The target is L-xylulose reductase.

Target sequence: MELGLQGRRALVTGAGKGIGRGTVQALHAAGARVVAVSRTQADLDSLVRECPGIEPVCVDLGNWEATERALGSVGPVDLLVNNAGVALLQPFLEVTKEACDTSFNVNLRAVIQVSQIVAGGLIARGVPGAIVNVSSQASQRAVTNHSVYCSTKGALDMLTKVMALELGPHKIRVNAVNPTVVMTPMGQANWSDPHKAKTMLDRIPLGKFAEVEHVVDAILFLLSDRSGMTTGSTMPVDGGFLAT

Starting minibinder: MRLTEEEFELIADAVEYREDDPDGFMNAMYFLDDYDDDDARLLRRYMQAGDVEGVEELARELYEASR

In silico complex, binder last:
């Protein structure tokens, strides 16, 4: 593979399922060393069996002190994927303090803390690096019952730009990916009705939902030196949804 | 509302792994939005609260009632 990821060391948050798990698997297949971070030990155990040699770290990223202890000693990391996140969906007038706090702690504050640890290590070693934040089309398009989720992802897009501005002098690139609806097993059940699927797909120029692999491919490109002049971007992986 | 065995398992997984797979969780919420009975409303409330035990117990009851 020409992405040049062999021998690089990557850290992936939210690594137990979905985009995060797919990213770990693709990085491992590309010859990278991977630190896989999840709060779910069982998912990490299964991932280690599938991808021998990855380094599991079980921690709740919503807990600042636990994160500092778990990640402060992982050693040098060149590449970071901030994928952990929650989507606690509530009508705006029913948003709870707890859902709001949890969402900001995981979707935004954890990104700041983990990125400080990784970027700080890169700067101390004087070596280049790359960070990809997994955002969403919801950072730019309002969705009913998503007020907190949309807010955290909108903030994440702006954080991406500020990180690129401040970390660029240290040869650290920072980008986001912004997927549309990503097809999961539950998504296959939900979207199996052609009439229901059509109401969303009519808004997507390519006429289909994103698959995990579509997002993973964009992430790997943005981690790689093939995107060496790309920083501060928020890259849609949305079939054109945000263009309409 | 009724749940197939597959739907029950997918909903339970969506809640348990919601922090690693928010897309799965959102798709589960979209699935439940098609239903407007009292069971669906209660299940959505448990999911919105992150109440893993409540979701698993109610989803299992809805699956078993459909057998």
């Amino acid at each position: 593979m020409e992405l040049g990821l062999q021998g690089r060391r990557a850290l992936v948050t939210g690594a137990g399922k979905g985009i995060g798990r797919g990213t770990v698997q693709a990085l491992h297949a590309a010859g990278a060393r991977v630190v896989a971070v999840s709060r779910t030990q069982a998912d990490l155990d299964s991932l280690v069996r599938e991808c021998p040699g990855i380094e599991p770290v079980c921690v709740d990223l919503g807990n600042w002190e636990a994160t500092e202890r778990a990640l402060g000693s992982v050693g040098p990391v060149d590449l970071l994927v901030n994928n952990a996140g929650v989507a606690l969906l509530q009508p705006f007038l029913e948003v709870t303090k707890e859902a709001c706090d949890t969402s900001f702690n995981v979707n935004l504050r954890a990104v700041i803390q983990v990125s400080q640890i990784v970027a700080g290590g890169l700067i101390a070693r004087g070596v280049p690096g790359a960070i990809v934040n997994v955002s969403s089309q919801a950072s730019q398009r309002a969705v009913t019952n998503h007020s907190v989720y949309c807010s955290t992802k909108g903030a994440l897009d702006m954080l991406t730009k500020v990180m690129a501005l401040e970390l660029g002098p240290h040869k650290i690139r920072v980008n986001a990916v912004n997927p549309t609806v990503v097809m999961t097993p539950m998504g296959q059940a939900n979207w199996s009705d052609p009439h229901k699927a059509k109401t969303m797909l009519d808004r997507i120029p390519l006429g289909k939902f994103a698959e995990v692999e579509h997002v993973v491919d964009a992430i790997l490109f943005l981690l790689s030196d093939r995107s060496g002049m790309t920083t501060g971007s928020t890259m849609p992986v949305d079939g054109g949804f945000l263009a309409t | 509302m009724r749940l197939t065995e597959e739907e029950f398992e997918l909903i339970a997984d969506a809640v348990e792994y919601r922090e690693d797979d928010p897309d799965g969780f959102m798709n589960a919420m979209y699935f439940l939005d098609d239903y407007d009975d009292d069971d669906a409303r209660l299940l959505r409330r448990y999911m919105q609260a992150g109440d893993v035990e409540g979701v698993e117990e109610l989803a299992r009851e809805l699956y078993e009632a459909s057998r």

All structures and binding effects described here were inferred by computation, not measured.

The first trial, G24→R in the binder's second helix, was predicted to impair binding severely. Glycine had only grazed target T184 and M186, and with arginine the binder could not be placed reliably. The long, positive side chain may have been a poor match for this site. The starting design remained the parent.

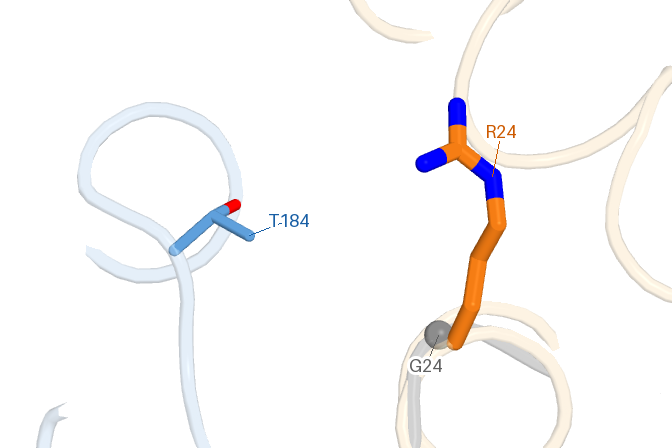
G24→R beside target T184, with the old residue in gray, the new in orange and the target's in blue. Only one of the repeated predictions is pictured each time, with dashes for its possible hydrogen bonds; the text follows the consensus of the predictions, so the two can differ.

With G24→E, predicted affinity increased. Glutamate lay against target T184, P185 and M186, hydrogen bonding to T184 and the backbone of M186. Target P185 begins a helix, where exposed backbone amides tend to welcome a negative charge, a plausible reason for the gain. This design became the parent.

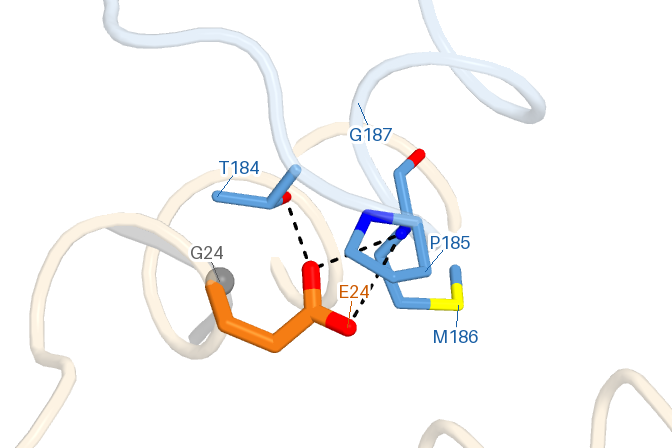
G24→E with target T184, P185, M186 and G187.

The combination L10→W + E16→Q + D21→H + P22→L was far inferior by the score. In the parent, binder L10 had rested on target P185 and M186, binder E16 had brushed target T40, binder D21 had met target K17, and binder P22 had touched target G85 and V86. The variant gave no trustworthy complex, and no single mutation could be blamed.

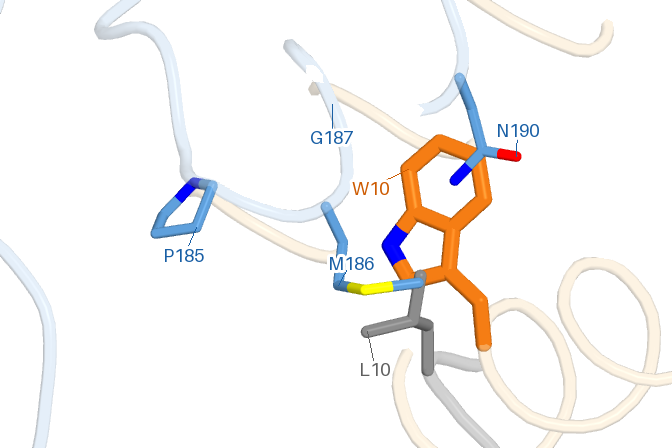
L10→W with target P185, M186, G187 and N190.

M26→E, in the second helix, left predicted affinity about the same. Methionine's packing against target A87, L89 and Y149 gave way to a hydrogen bond with target H146, while binder Y30 lost its hold on that histidine. The new bond may have offset the losses. The parent was kept.

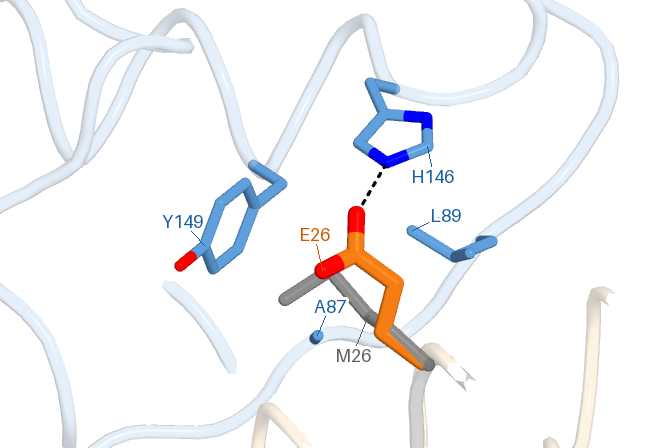
M26→E with target A87, L89, H146 and Y149.

In the first helix, E19→N made little difference to the score. Asparagine gave up the salt bridge to target R39 and contact with V106, but still touched target R39 and V86 and kept the backbone hydrogen bond to G85. Removing a negative charge near target D60 perhaps compensated. The binder retained E19.

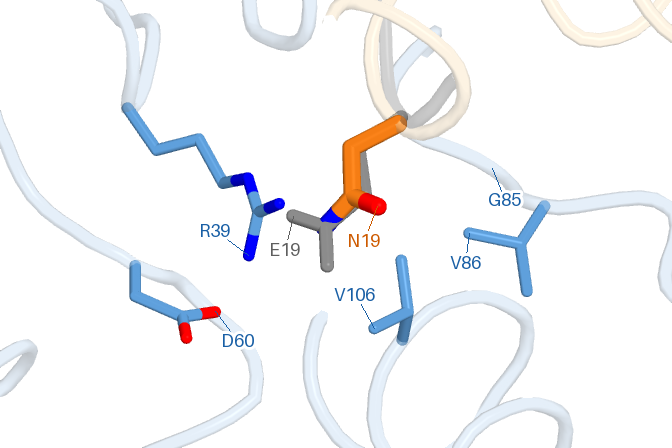
E19→N with target R39, D60, G85, V86 and V106.

The M26→V variant was expected to be a weaker binder. Valine scarcely reached target A87, L89 and H146, and no longer met Y149. Binder E19 and D20 also lost their hydrogen bonds to the target backbone at G85 and G16, respectively. Unlike glutamate, the short valine apparently offered nothing in exchange for methionine's packing.

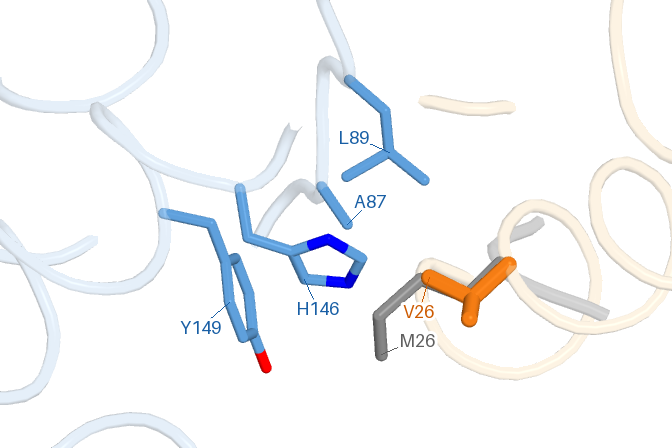
M26→V with target A87, L89, H146 and Y149.

Y17→V, in the first helix, had no clear effect on predicted binding. Tyrosine had covered target K17, T40 and D43, whereas valine touched only the lysine. The ring's extra reach therefore seemed dispensable, although the mutation was not adopted.

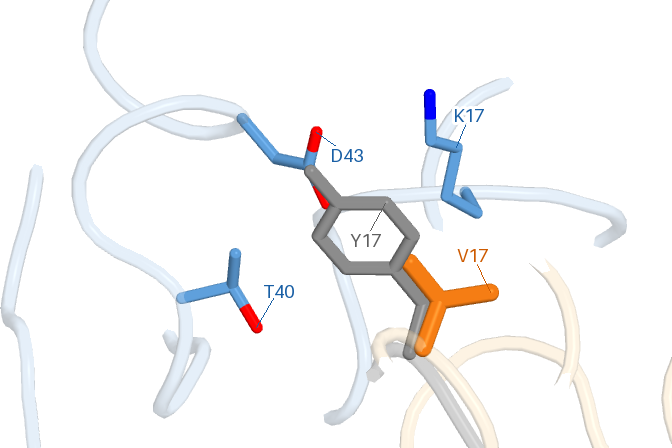
Y17→V with target K17, T40 and D43.

Predicted affinity decreased sharply with E24→F, and no dependable binding arrangement emerged. Phenylalanine cannot reproduce glutamate's hydrogen bonds to target T184 and the M186 backbone, which suggested that the site needed suitable polar chemistry and not merely filling.

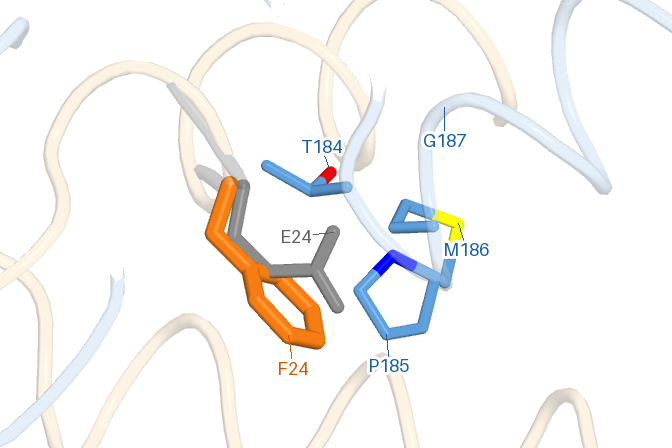
E24→F with target T184, P185, M186 and G187.

Y30→M, in the second helix, was inferior by the score. Methionine preserved the contact with target W191 and the hydrogen bond from the binder backbone to target K196. It lost tyrosine's packing and hydrogen bond with target H146, a possible source of the decline.

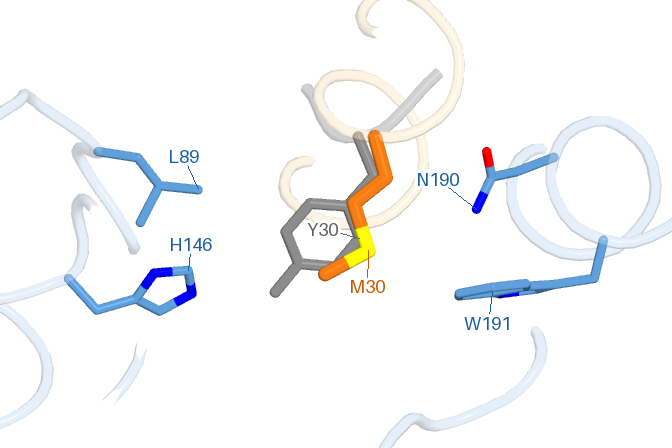
Y30→M with target L89, H146, N190 and W191.

Y30→L was also predicted to impair binding. Leucine likewise held target W191 and K196 while releasing H146, although binder M26 now touched the histidine. In this parent, an aliphatic side chain seemed an incomplete substitute for the phenol ring, and tyrosine stayed.

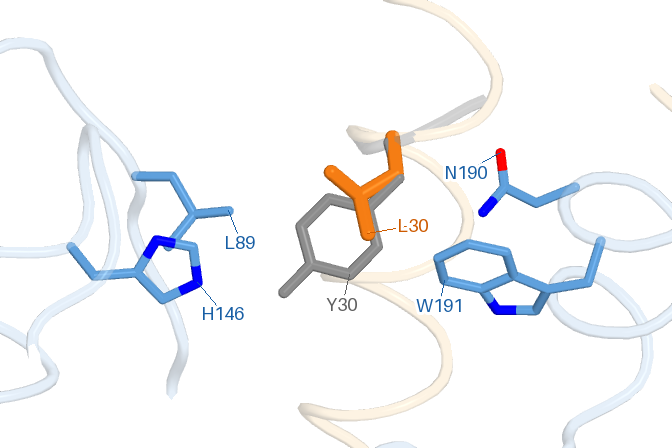
Y30→L with target L89, H146, N190 and W191.

M29→Q, in the second helix, was predicted to improve binding. Glutamine kept methionine's contact with target L89 and added hydrogen bonds to the backbone of target A87 and L89. Its amide probably suited this loop because the main chain offers polar partners even where the side chains are nonpolar. Nearby, binder F25 reached target V86, binder Y30 reached target L89, and binder Q48 bonded to target Q90. The new parent carried E24 and Q29.

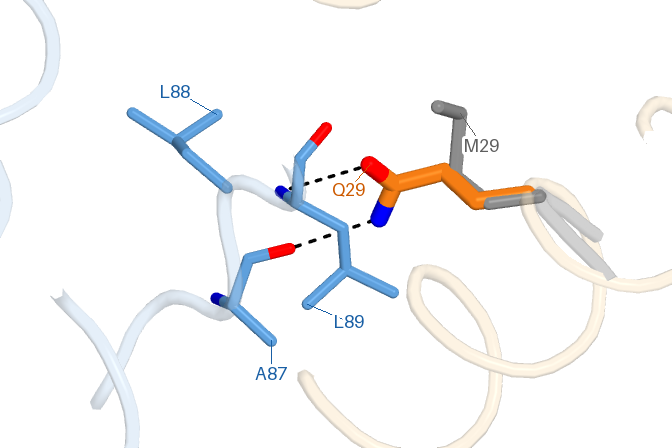
M29→Q with target A87, L88 and L89.

In the third helix, Q48→M was about level with the parent by the score. Hydrogen bonds to target Q90 and the L89 backbone were exchanged for nonpolar contact with target L88, apparently an even trade. Glutamine was retained.

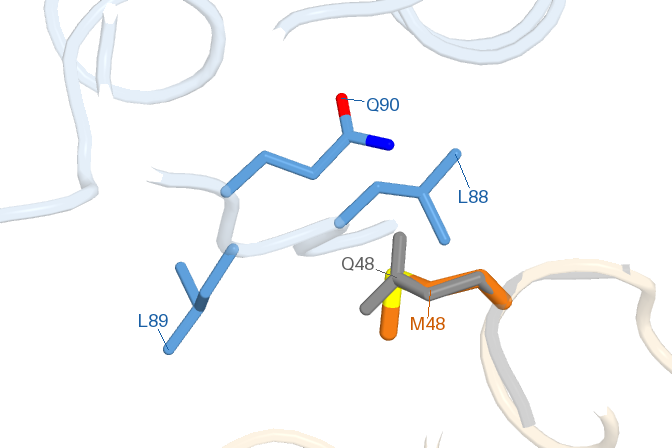
Q48→M with target L88, L89 and Q90.

R18→Y, in the first helix, was expected to give a much weaker binder. Tyrosine kept arginine's contact with target V86 and added L88, while binder F25 lost target V86 and binder Q48 lost its bond to target Q90. These modest shifts did not explain so large a drop.

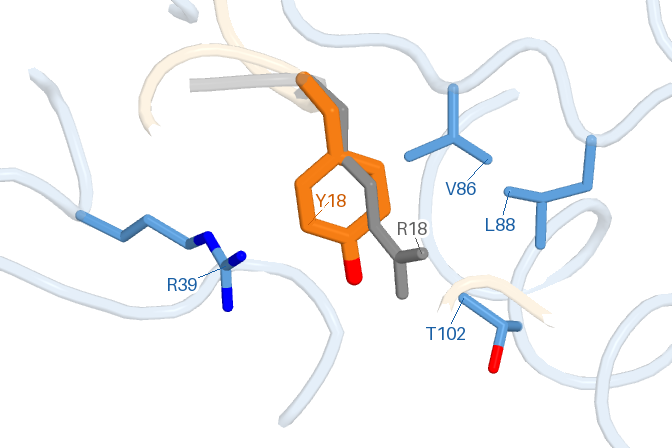
R18→Y with target R39, V86, L88 and T102.

With E24→K, predicted affinity decreased steeply. Glutamate's hydrogen bonds and packing along target T184 to M186 vanished, and the lysine sat near target K17, where like charges probably repelled. Binder N27 and A28 also lost contact with target M186. Both positive residues tried here had thus fared badly.

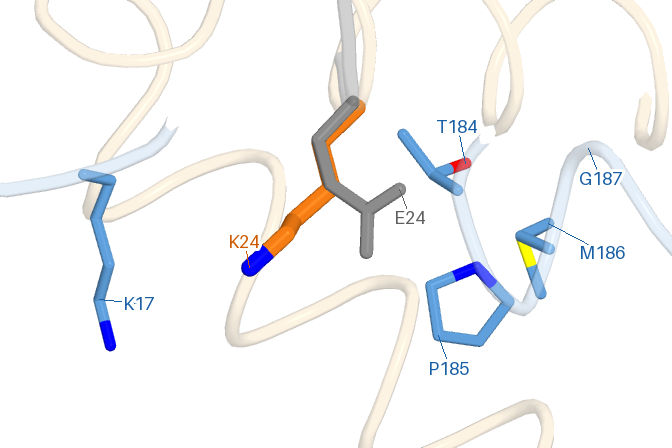
E24→K with target K17, T184, P185, M186 and G187.

Q29→R was inferior to the parent by the score. Arginine still touched target L89 and bonded to its backbone, but the bond to target A87 was gone, and binder R18 and F25 both left target V86. The more compact glutamine seemed to match this loop better.

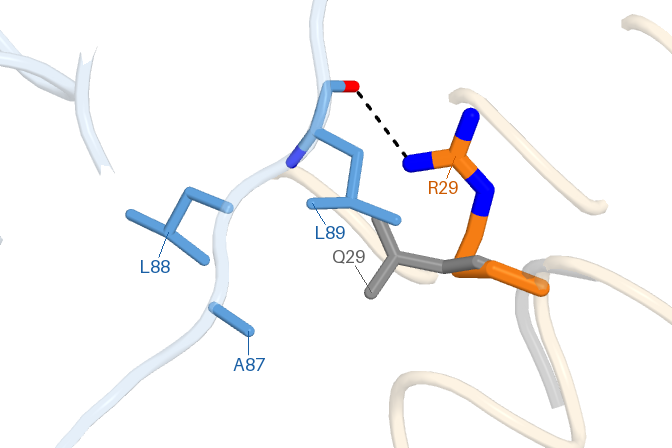
Q29→R with target A87, L88 and L89.

M26→I left predicted binding essentially unchanged. Isoleucine maintained the contacts with target A87 and Y149, which may be why it was tolerated where valine was not. Binder Y30 lost contact with target L89 and its hydrogen bond to H146, suggesting that this bond was not essential. Methionine stayed.

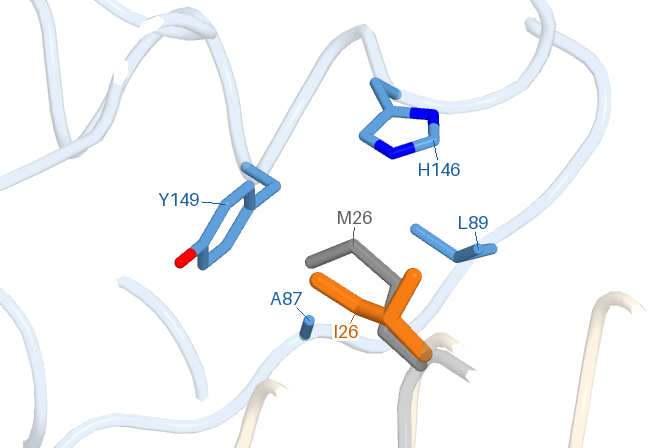
M26→I with target A87, L89, H146 and Y149.

The combination Y17→S + P22→A + D23→F + Y30→L was superior by the score. Binder S17 replaced tyrosine's broad packing with hydrogen bonds to target K17 and D43, while still touching the lysine. Binder A22 kept target V86 but lost G85. Where aspartate had met only target V182, binder F23 also reached target I19 and P179, a nonpolar patch suited to an aromatic ring. Binder L30 kept target L89 and K196 but lost H146 and W191. Because Y30→L alone had been unfavorable in an earlier parent, its companions may have outweighed a cost, though none was tested alone. All four mutations entered the parent.

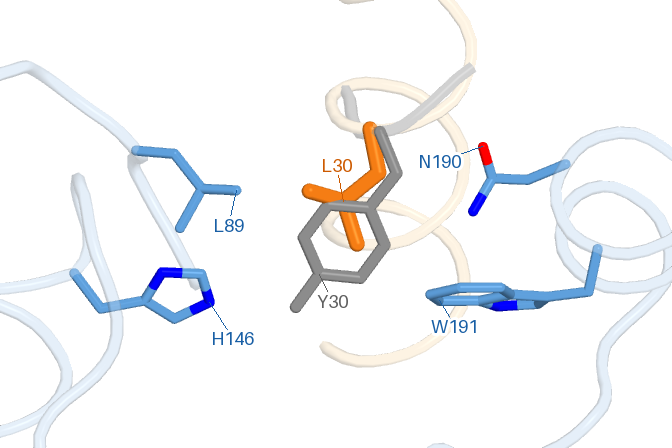
Y30→L with target L89, H146, N190 and W191.

The combination E16→L + D21→E + Q29→I + F31→Y was predicted to impair binding greatly. Contact between binder position 16 and target T40 dwindled. Binder E21 still met target K17 and G18, and binder Y31 kept phenylalanine's contacts with target M186, A189 and N190. Binder I29 touched target L89 but lacked glutamine's hydrogen bonds to that loop, and binder L30 lost its backbone bond to target K196. These lost bonds may have contributed, but the mutations' effects could not be separated.

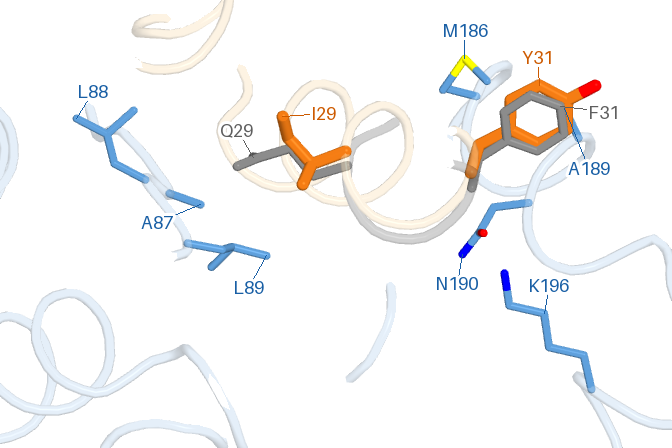
F31→Y and Q29→I with target A87, L88, L89, M186, A189, N190 and K196.

The best design overall carried Y17→S + P22→A + D23→F + G24→E + M29→Q + Y30→L. Its interface was modelled with confidence, and it was expected to be a much stronger binder than the starting design.

Final sequence: MRLTEEEFELIADAVESREDDAFEFMNAQLFLDDYDDDDARLLRRYMQAGDVEGVEELARELYEASR

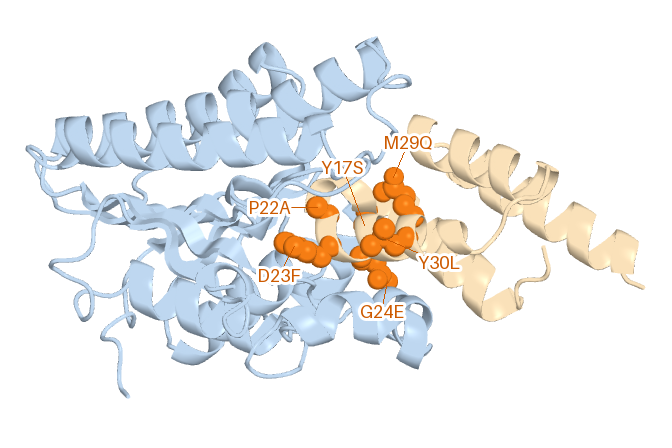
The final complex, with the target in pale blue, the binder in pale orange and side chains that differ from the start as orange spheres.

Against this target, the predictions favored a binder whose second helix offered polar side chains to exposed target backbone. The clearest preferences were glutamate at binder position 24, facing target T184 to M186, and glutamine at binder position 29, facing target A87 and L89. Binder D20, bonded to target G16 and S38, and binder N27, bonded to target V182, T184 and W191, also supported the modelled interface, though neither was varied. Phenylalanine at binder position 23, serine at 17, alanine at 22 and leucine at 30 were favored as a set.

Binder position 26 accepted methionine, isoleucine or glutamate, and positions 17, 19 and 48 each tolerated a change of chemistry. The predictions argued against positive or aromatic residues at binder position 24, tyrosine at 18, valine at 26, arginine in place of glutamine at 29, and an aliphatic replacement for Y30 made on its own.